Biochemist: The target is acyl-coenzyme A thioesterase THEM4 from an Actinomycetota bacterium: MDFNEEEIVATVVFKAANEGGPGRAHGGVVAGVFDDVTGYVLRIAQTAAFTGTISVRYHKPTPMEVPLTFRARLNGREDRRLFISADCHDGETLISSCEATYITIDPSLFA

The starting design is a 94-residue minibinder: EPPVLLFRARTPNVSLEIEQTGDTLRLSLSINEKVLGSKDREARRRLVREYRELRKLFRLALFEVGSDIDDVKVAEFEYDPGEPKRYVIVPVPQ

Predicted structure:
Amino acid sequence: MDFNEEEIVATVVFKAANEGGPGRAHGGVVAGVFDDVTGYVLRIAQTAAFTGTISVRYHKPTPMEVPLTFRARLNGREDRRLFISADCHDGETLISSCEATYITIDPSLFA
Amino acid sequence: EPPVLLFRARTPNVSLEIEQTGDTLRLSLSINEKVLGSKDREARRRLVREYRELRKLFRLALFEVGSDIDDVKVAEFEYDPGEPKRYVIVPVPQ
Repeated sequence: MDFNEEEIVATVVFKAANEGGPGRAHGGVVAGVFDDVTGYVLRIAQTAAFTGTISVRYHKPTPMEVPLTFRARLNGREDRRLFISADCHDGETLISSCEATYITIDPSLFA
Repeated sequence: EPPVLLFRARTPNVSLEIEQTGDTLRLSLSINEKVLGSKDREARRRLVREYRELRKLFRLALFEVGSDIDDVKVAEFEYDPGEPKRYVIVPVPQ
């Protein structure tokens, strides 16, 4: 099984429009970022795939107005399934994490 | 603890669910893999159109159901691909 050793790294700052509860970013917006960064792993791997499952675990409230680091990588592949994981850190503090499964397909089906 | 269904939408070949279990939000898009792998090109194309529609709805639903992870909101509807392309997201108060 070939792994791409490269990670997707994104810096995200959540602004007022992204606020959910007082002083914390909207959970759905955070999940949307995870959807985006895990999808970017597929784009770098040049693989067309359907989303199967995306699971986001919120370990701590997501702070507003500070740079947060999202990292995503391909963990493995089984048959037509791809396993991608990602995390969100404030410095060294784990804020949230994500595990995603995608189902690869022939790109011509997107036409 | 048992998962709480926050949002569900489905078409004949694709279903979308958003569930919460404690501090975890789980998003599932299930496709009919038999149809995807079939030699029936029109059936495959129909499935892809259904998937693209549910992907759009998924991003809209995240904005609605994820506004407060501690609050549970449930919205249910069934998508009929033969009807006009209008999506109704109806949060059900707990």

Where do they meet?

Structural biologist: The binder's third strand pairs with the target strand running from Gly52 to Tyr58. Its second helix lies across target Phe50 and the helix bearing Gly28, Ala31, Asp35 and Asp36. All structures and binding outcomes here are computed, not measured.

Biochemist: Each round mutates the parent, the best design so far. Is the p.Arg55His variant a poorer binder than the starting parent?

Structural biologist: Yes, it is predicted to be poorer. Arg55, on the binder's second helix, forms a salt bridge with target Asp35. The shorter, mostly neutral histidine makes only a hydrogen bond there, suggesting that charge pairing matters.

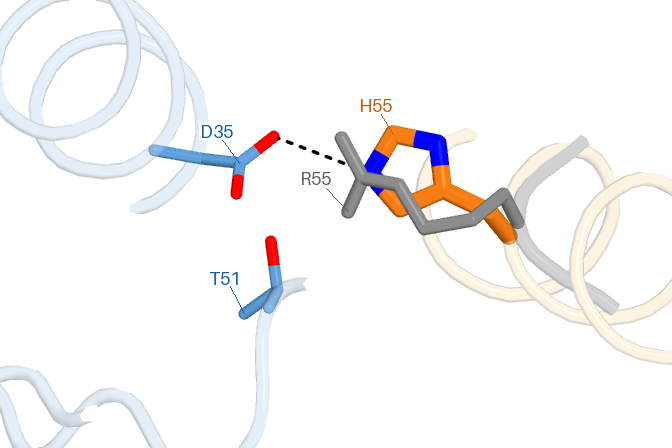
Mutation p.Arg55His, with the old side chain gray, the new one orange, and target Asp35 and Thr51 blue. Each close-up shows one of several predicted models, with close polar atoms joined by dashes; the text goes by what most predictions agree on, which may be fewer bonds.

Biochemist: Is p.Leu27Glu likely to make the binder stickier?

Structural biologist: No, it is predicted to be far less sticky. This third-strand position keeps its backbone hydrogen bond to target Ile54 but stops packing against it. A carboxylate is probably costly to bury beside that hydrocarbon side chain.

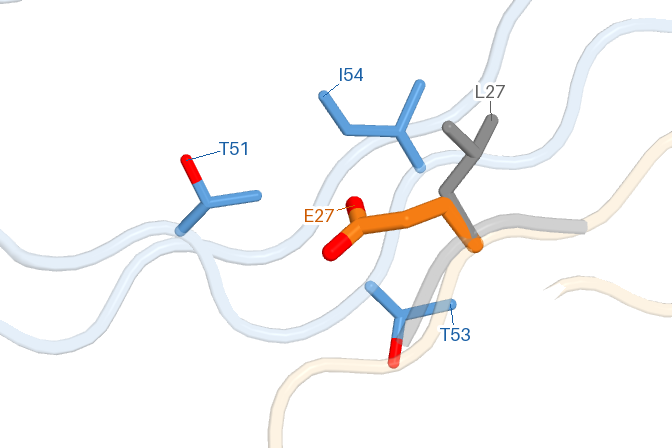
Mutation p.Leu27Glu beside target Thr51, Thr53 and Ile54.

Biochemist: Is binding diminished with p.Leu36Phe, p.Arg55Trp and p.Leu62Ala together?

Structural biologist: Yes, greatly diminished in the prediction. Phe36, on the binder's first helix, adds target Ile103 to its contacts with Phe50 and Ile105. But Trp55 rests against target Asp35 without a salt bridge, and Ala62 only grazes target Gly28, where leucine covers Gly28 and Ala31. The binder shifts, and its Leu29, Leu47 and Phe58 lose packing. No single mutation can be blamed from this round.

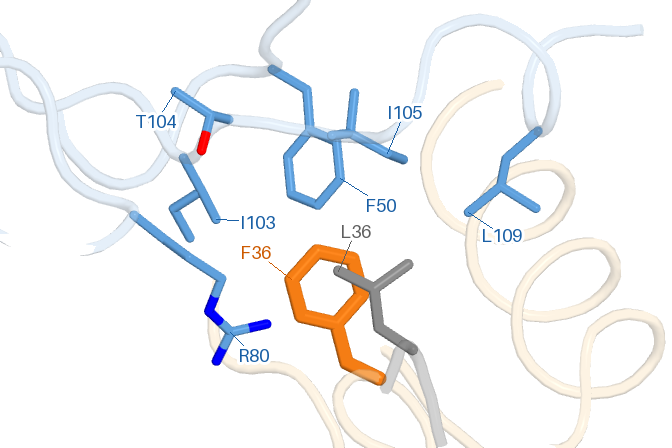
Mutation p.Leu36Phe among target residues including Phe50, Ile103 and Ile105.

Biochemist: After p.Phe63Leu, does it bind more or less avidly?

Structural biologist: Apparently neither; predicted binding looks unchanged, and the parent stays. This second-helix residue hydrogen-bonds to target His26 through its backbone, which leucine also does.

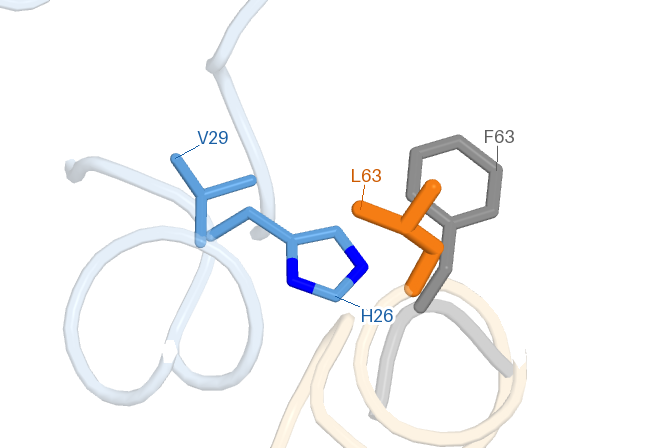
Mutation p.Phe63Leu near target His26 and Val29.

Biochemist: Is the p.Tyr51Trp variant a poorer binder than the parent?

Structural biologist: Yes, poorer as modelled. Tyr51, on the binder's second helix, packs against target Phe50 and hydrogen-bonds to both the backbone and side chain of Thr51. Tryptophan contacts target Phe50 and Phe110 but forfeits those bonds, and the extra packing apparently cannot compensate.

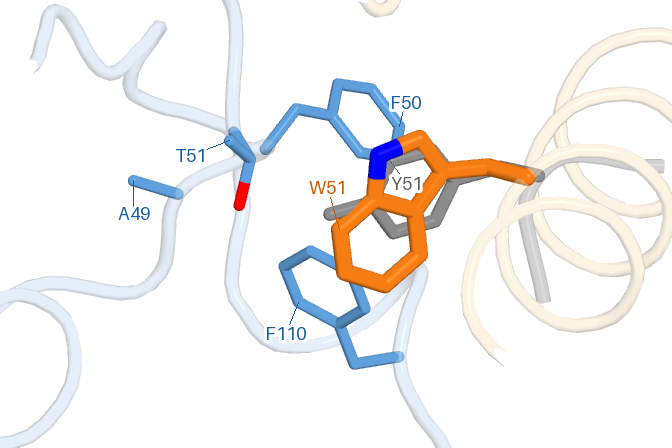
Mutation p.Tyr51Trp with target Ala49, Phe50, Thr51 and Phe110.

Biochemist: Is p.Val48Ala likely to make it stickier?

Structural biologist: Yes, it is predicted to be stickier, and becomes the parent. On the second helix, valine lies against target Phe110, whereas alanine just brushes Phe50 and Leu109. The binder moves, its Leu36 losing packing with target Phe50 and its Arg44 with Leu109. A smaller residue may let the helix settle differently, but the contacts do not explain the gain.

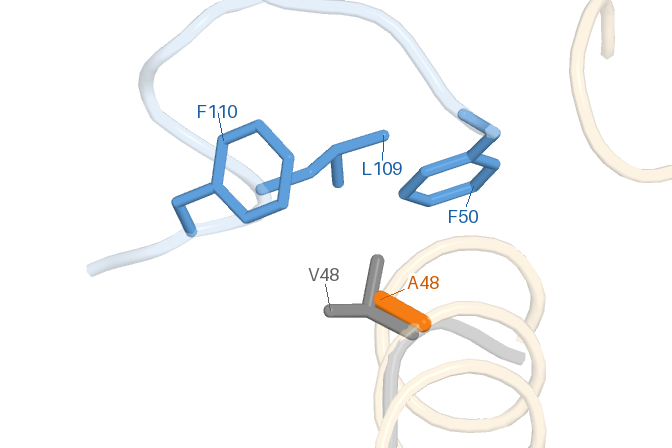
Mutation p.Val48Ala with target Phe50, Leu109 and Phe110.

Biochemist: Is binding diminished by p.Arg55His in this new parent?

Structural biologist: Yes, computed binding is diminished again. The salt bridge to target Asp35 once more gives way to a hydrogen bond as the pose shifts, strengthening the case for a positive charge.

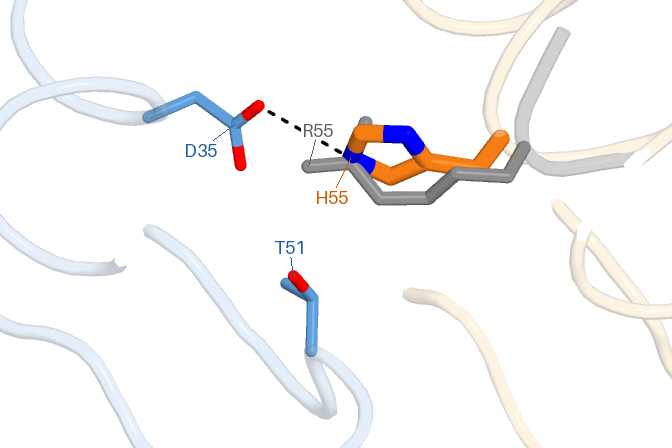
Mutation p.Arg55His beside target Asp35 and Thr51.

Biochemist: After p.Arg52Ile, p.Phe58Leu and p.Arg59Met, does it bind more or less avidly?

Structural biologist: Less avidly, the prediction suggests. Along the second helix, position 52 loses its hydrogen bond to the backbone of target Leu109, and position 58 no longer rests on target Asp35. Met59 still covers target Gly32 but cannot form arginine's salt bridges with Asp35 and Asp36. Lost charge pairing is a plausible cause, though the effects are inseparable here.

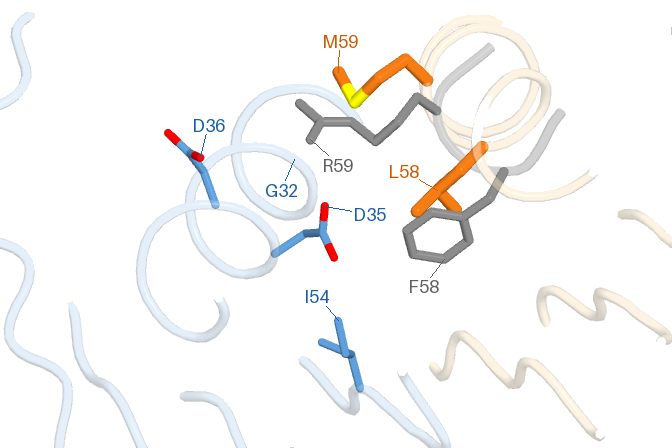
Mutations p.Arg59Met and p.Phe58Leu with target Gly32, Asp35, Asp36 and Ile54.

Biochemist: Is the p.Leu27Ile variant a poorer binder than the parent?

Structural biologist: No, it is predicted to be better, and is carried forward alongside Ala48. Both residues pack against target Ile54 and hydrogen-bond to its backbone, so the contacts alone offer no explanation. The pose shifts, and beta-branched isoleucine may suit the strand better while remaining hydrophobic.

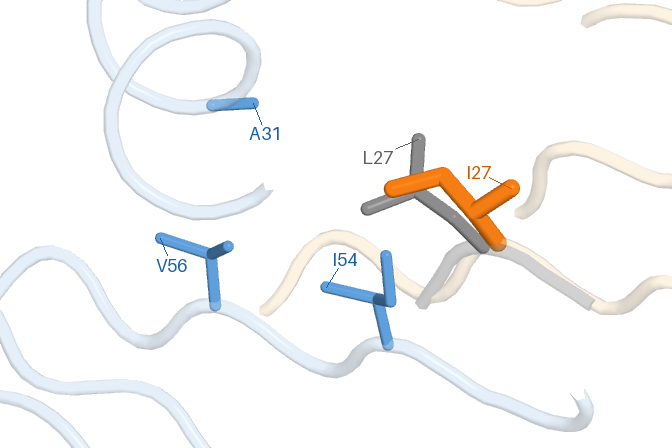
Mutation p.Leu27Ile with target Ala31, Ile54 and Val56.

Biochemist: Is p.Tyr51His likely to make the binder stickier?

Structural biologist: No, predicted binding is about unchanged, so the parent stays. Histidine loses the bond to target Thr51's side chain but keeps the one to its backbone, and packs against Phe50 and Thr51. That surviving bond may explain why it fares better than tryptophan.

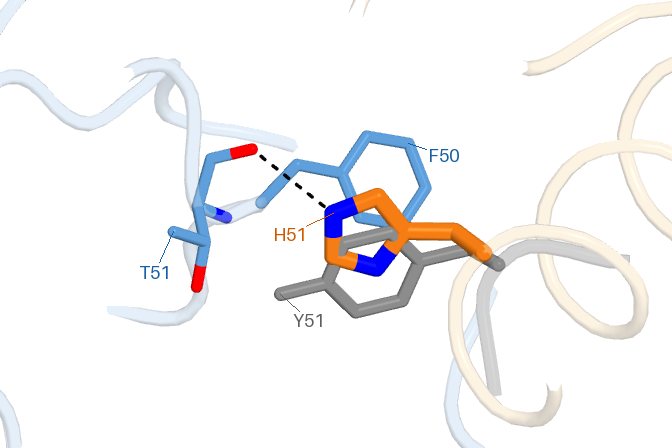
Mutation p.Tyr51His against target Phe50 and Thr51.

Biochemist: Is binding diminished in the p.Arg44Gln variant?

Structural biologist: No, it is essentially undiminished as modelled. Either side chain at this second-helix position only skims target Leu109, so little seems at stake. The parent keeps arginine.

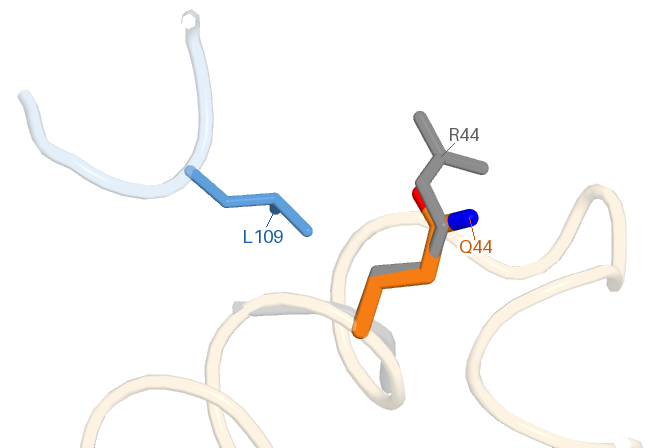
Mutation p.Arg44Gln near target Leu109.

Biochemist: After p.Tyr51His, p.Leu62Ala and p.Ser67Pro, is binding more or less avid?

Structural biologist: Less avid, by prediction. His51 makes the same contacts as before, and Pro67, in a binder loop, gains packing against target Gly27 and Tyr58. However, Ala62 reaches target Gly28 but not Ala31, and binder Ile31 leaves target Phe50. Since histidine alone is tolerated, suspicion falls on the other mutations or the combination.

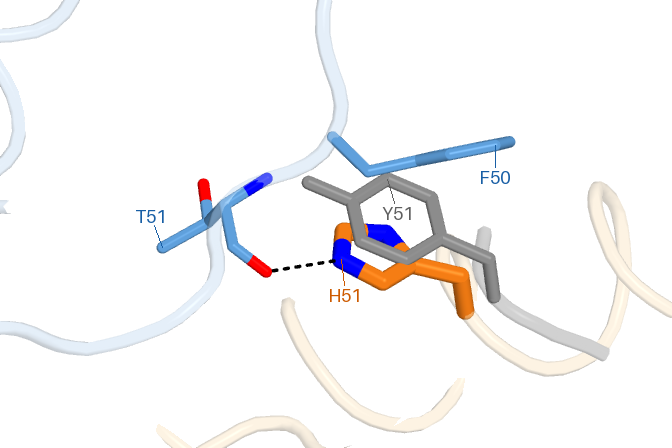
Mutation p.Tyr51His with target Phe50 and Thr51.

Biochemist: Do p.Leu5Glu, p.Ile31Val and p.Tyr51His make a poorer binder?

Structural biologist: No, a roughly equivalent one in the prediction, and the parent stays. Position 5, on the first strand, has no lasting target contact either way. Val31, on the third, merely grazes target Phe50 and Ile103, where isoleucine packs against Phe50. His51 keeps its bond to target Thr51's backbone. New packing by binder Ala48 and Ile89, against target Phe50 and Val12 respectively, might offset the losses.

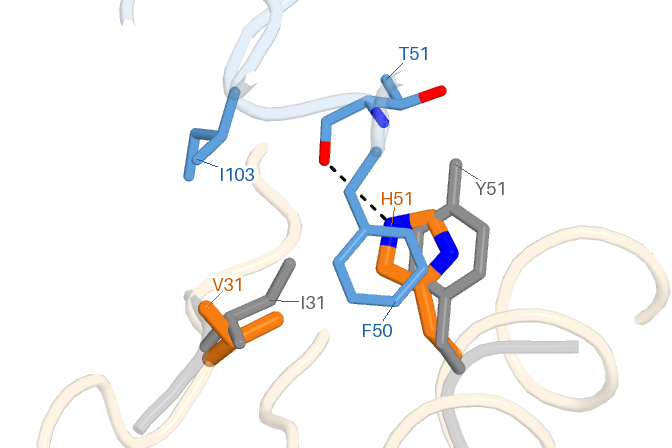
Mutations p.Tyr51His and p.Ile31Val with target Phe50, Thr51 and Ile103.

Biochemist: Is p.Leu62Ala alone likely to make it stickier?

Structural biologist: No, it is expected to be far less sticky. Leucine reaches from the second helix to target Gly28 and Ala31, small residues that leave room for a larger partner. Alanine hardly reaches target His26 and Gly28, the pose shifts, and binder Ile27 loses its packing with target Ile54. Leucine's bulk probably seats the helix, and its loss may contribute to both earlier setbacks involving Ala62.

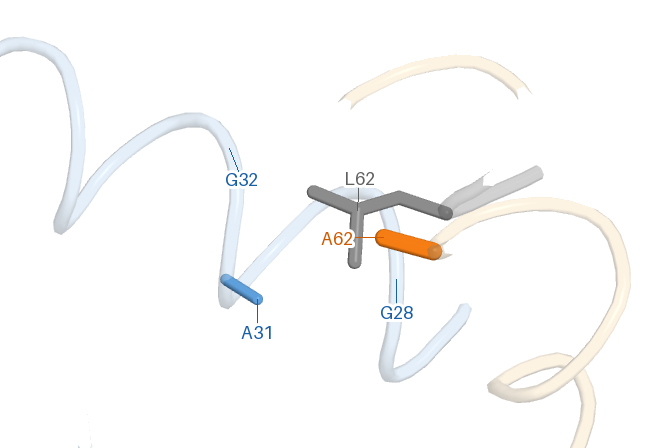
Mutation p.Leu62Ala facing target Gly28, Ala31 and Gly32.

Biochemist: Is binding diminished with p.Phe7Leu, p.Ser15Val and p.Tyr51His?

Structural biologist: No, predicted binding is enhanced, and all three enter the parent. Positions 7 and 15, on the first and second strands, have no persistent target contact before or after, while His51 again engages target Phe50 and Thr51. In the shifted pose, binder Leu36 and Ala48 gain packing with target Phe50, and Arg44 with Leu109, although binder Ile31 leaves Phe50 and Arg52 loses its bond to Leu109. Histidine alone changes little, so the strand mutations may help indirectly through the fold, but neither is isolated.

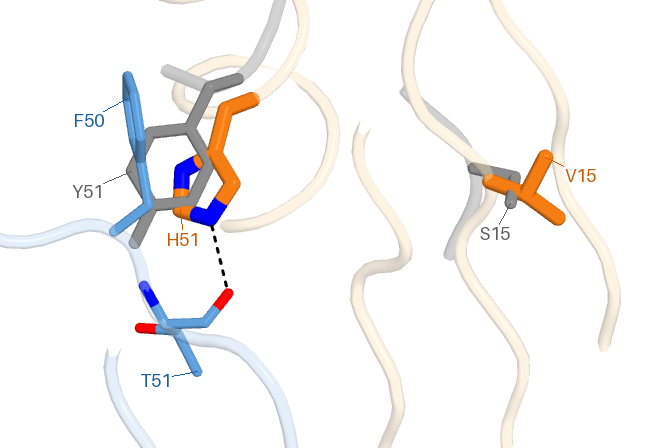
Mutations p.Tyr51His and p.Ser15Val, with target Phe50 and Thr51.

Biochemist: After p.Ile27Gln, does it bind more or less avidly?

Structural biologist: Far less avidly, according to the prediction. As with glutamate, the backbone bond to target Ile54 survives while the packing disappears. Glutamine is neutral, so polarity even without charge seems unsuitable here.

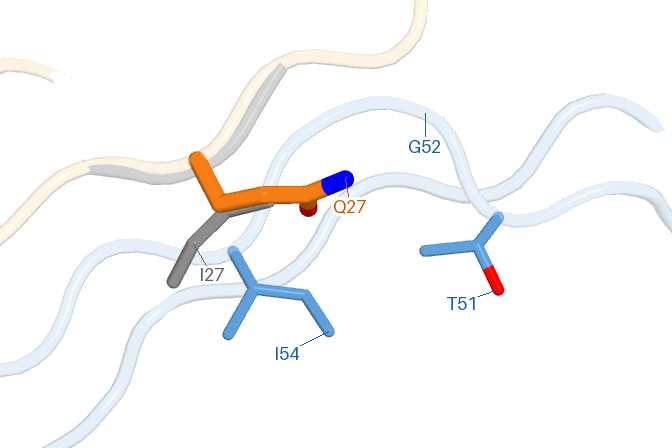
Mutation p.Ile27Gln beside target Thr51, Gly52 and Ile54.

Biochemist: Is the p.Phe77Gln variant a poorer binder than the parent?

Structural biologist: No, it is computed to be about equivalent, and is not kept. The pose shifts, but neither residue in this binder loop makes sustained contact with the target.

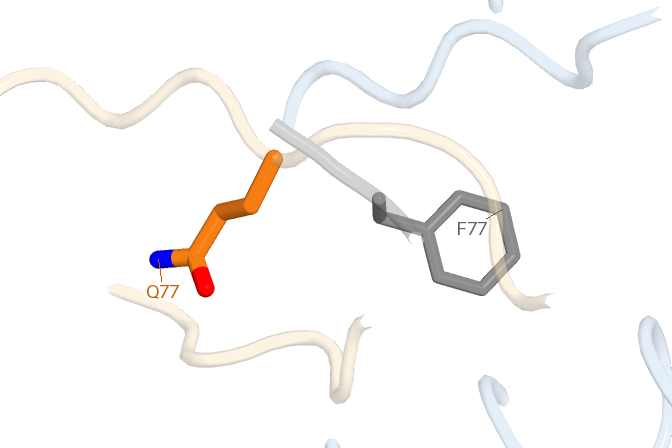
Mutation p.Phe77Gln, with the old binder laid onto the new pose and no target residue close enough to draw.

Biochemist: Which design is best overall?

Structural biologist: The one carrying p.Phe7Leu, p.Ser15Val, p.Leu27Ile, p.Val48Ala and p.Tyr51His. It is predicted to bind far better than the start, with a confidently modelled interface.

Its sequence is: EPPVLLLRARTPNVVLEIEQTGDTLRISLSINEKVLGSKDREARRRLAREHRELRKLFRLALFEVGSDIDDVKVAEFEYDPGEPKRYVIVPVPQ

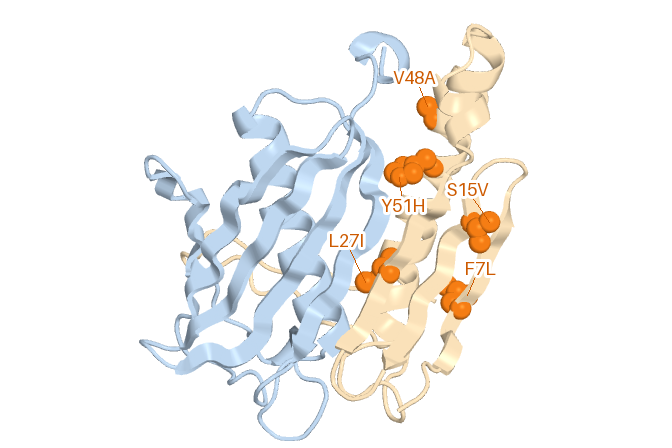
The final complex, with the target pale blue, the binder pale orange and side chains differing from the start as orange spheres.

Biochemist: What does this target want from a binder?

Structural biologist: The predictions favor a strand whose backbone at positions 23, 25, 27 and 29 pairs with target Tyr58, Val56, Ile54 and Gly52. Position 27 does best with a hydrophobic side chain, isoleucine ahead of leucine.

On the second helix, they favor Arg55 against target Asp35, Leu62 over target Gly28 and Ala31, and, less certainly, Phe58 and Arg59 at the target's acidic patch. Around target Phe50, they favor a small alanine at binder position 48 and, at 51, a ring that hydrogen-bonds to target Thr51's backbone, either tyrosine or histidine. Binder positions 44, 63 and 77 tolerate the substitutions tried.

The changes to avoid, by these predictions, are polar side chains at 27, tryptophan at 51, losing the positive charge at 55 and trimming 62 to alanine.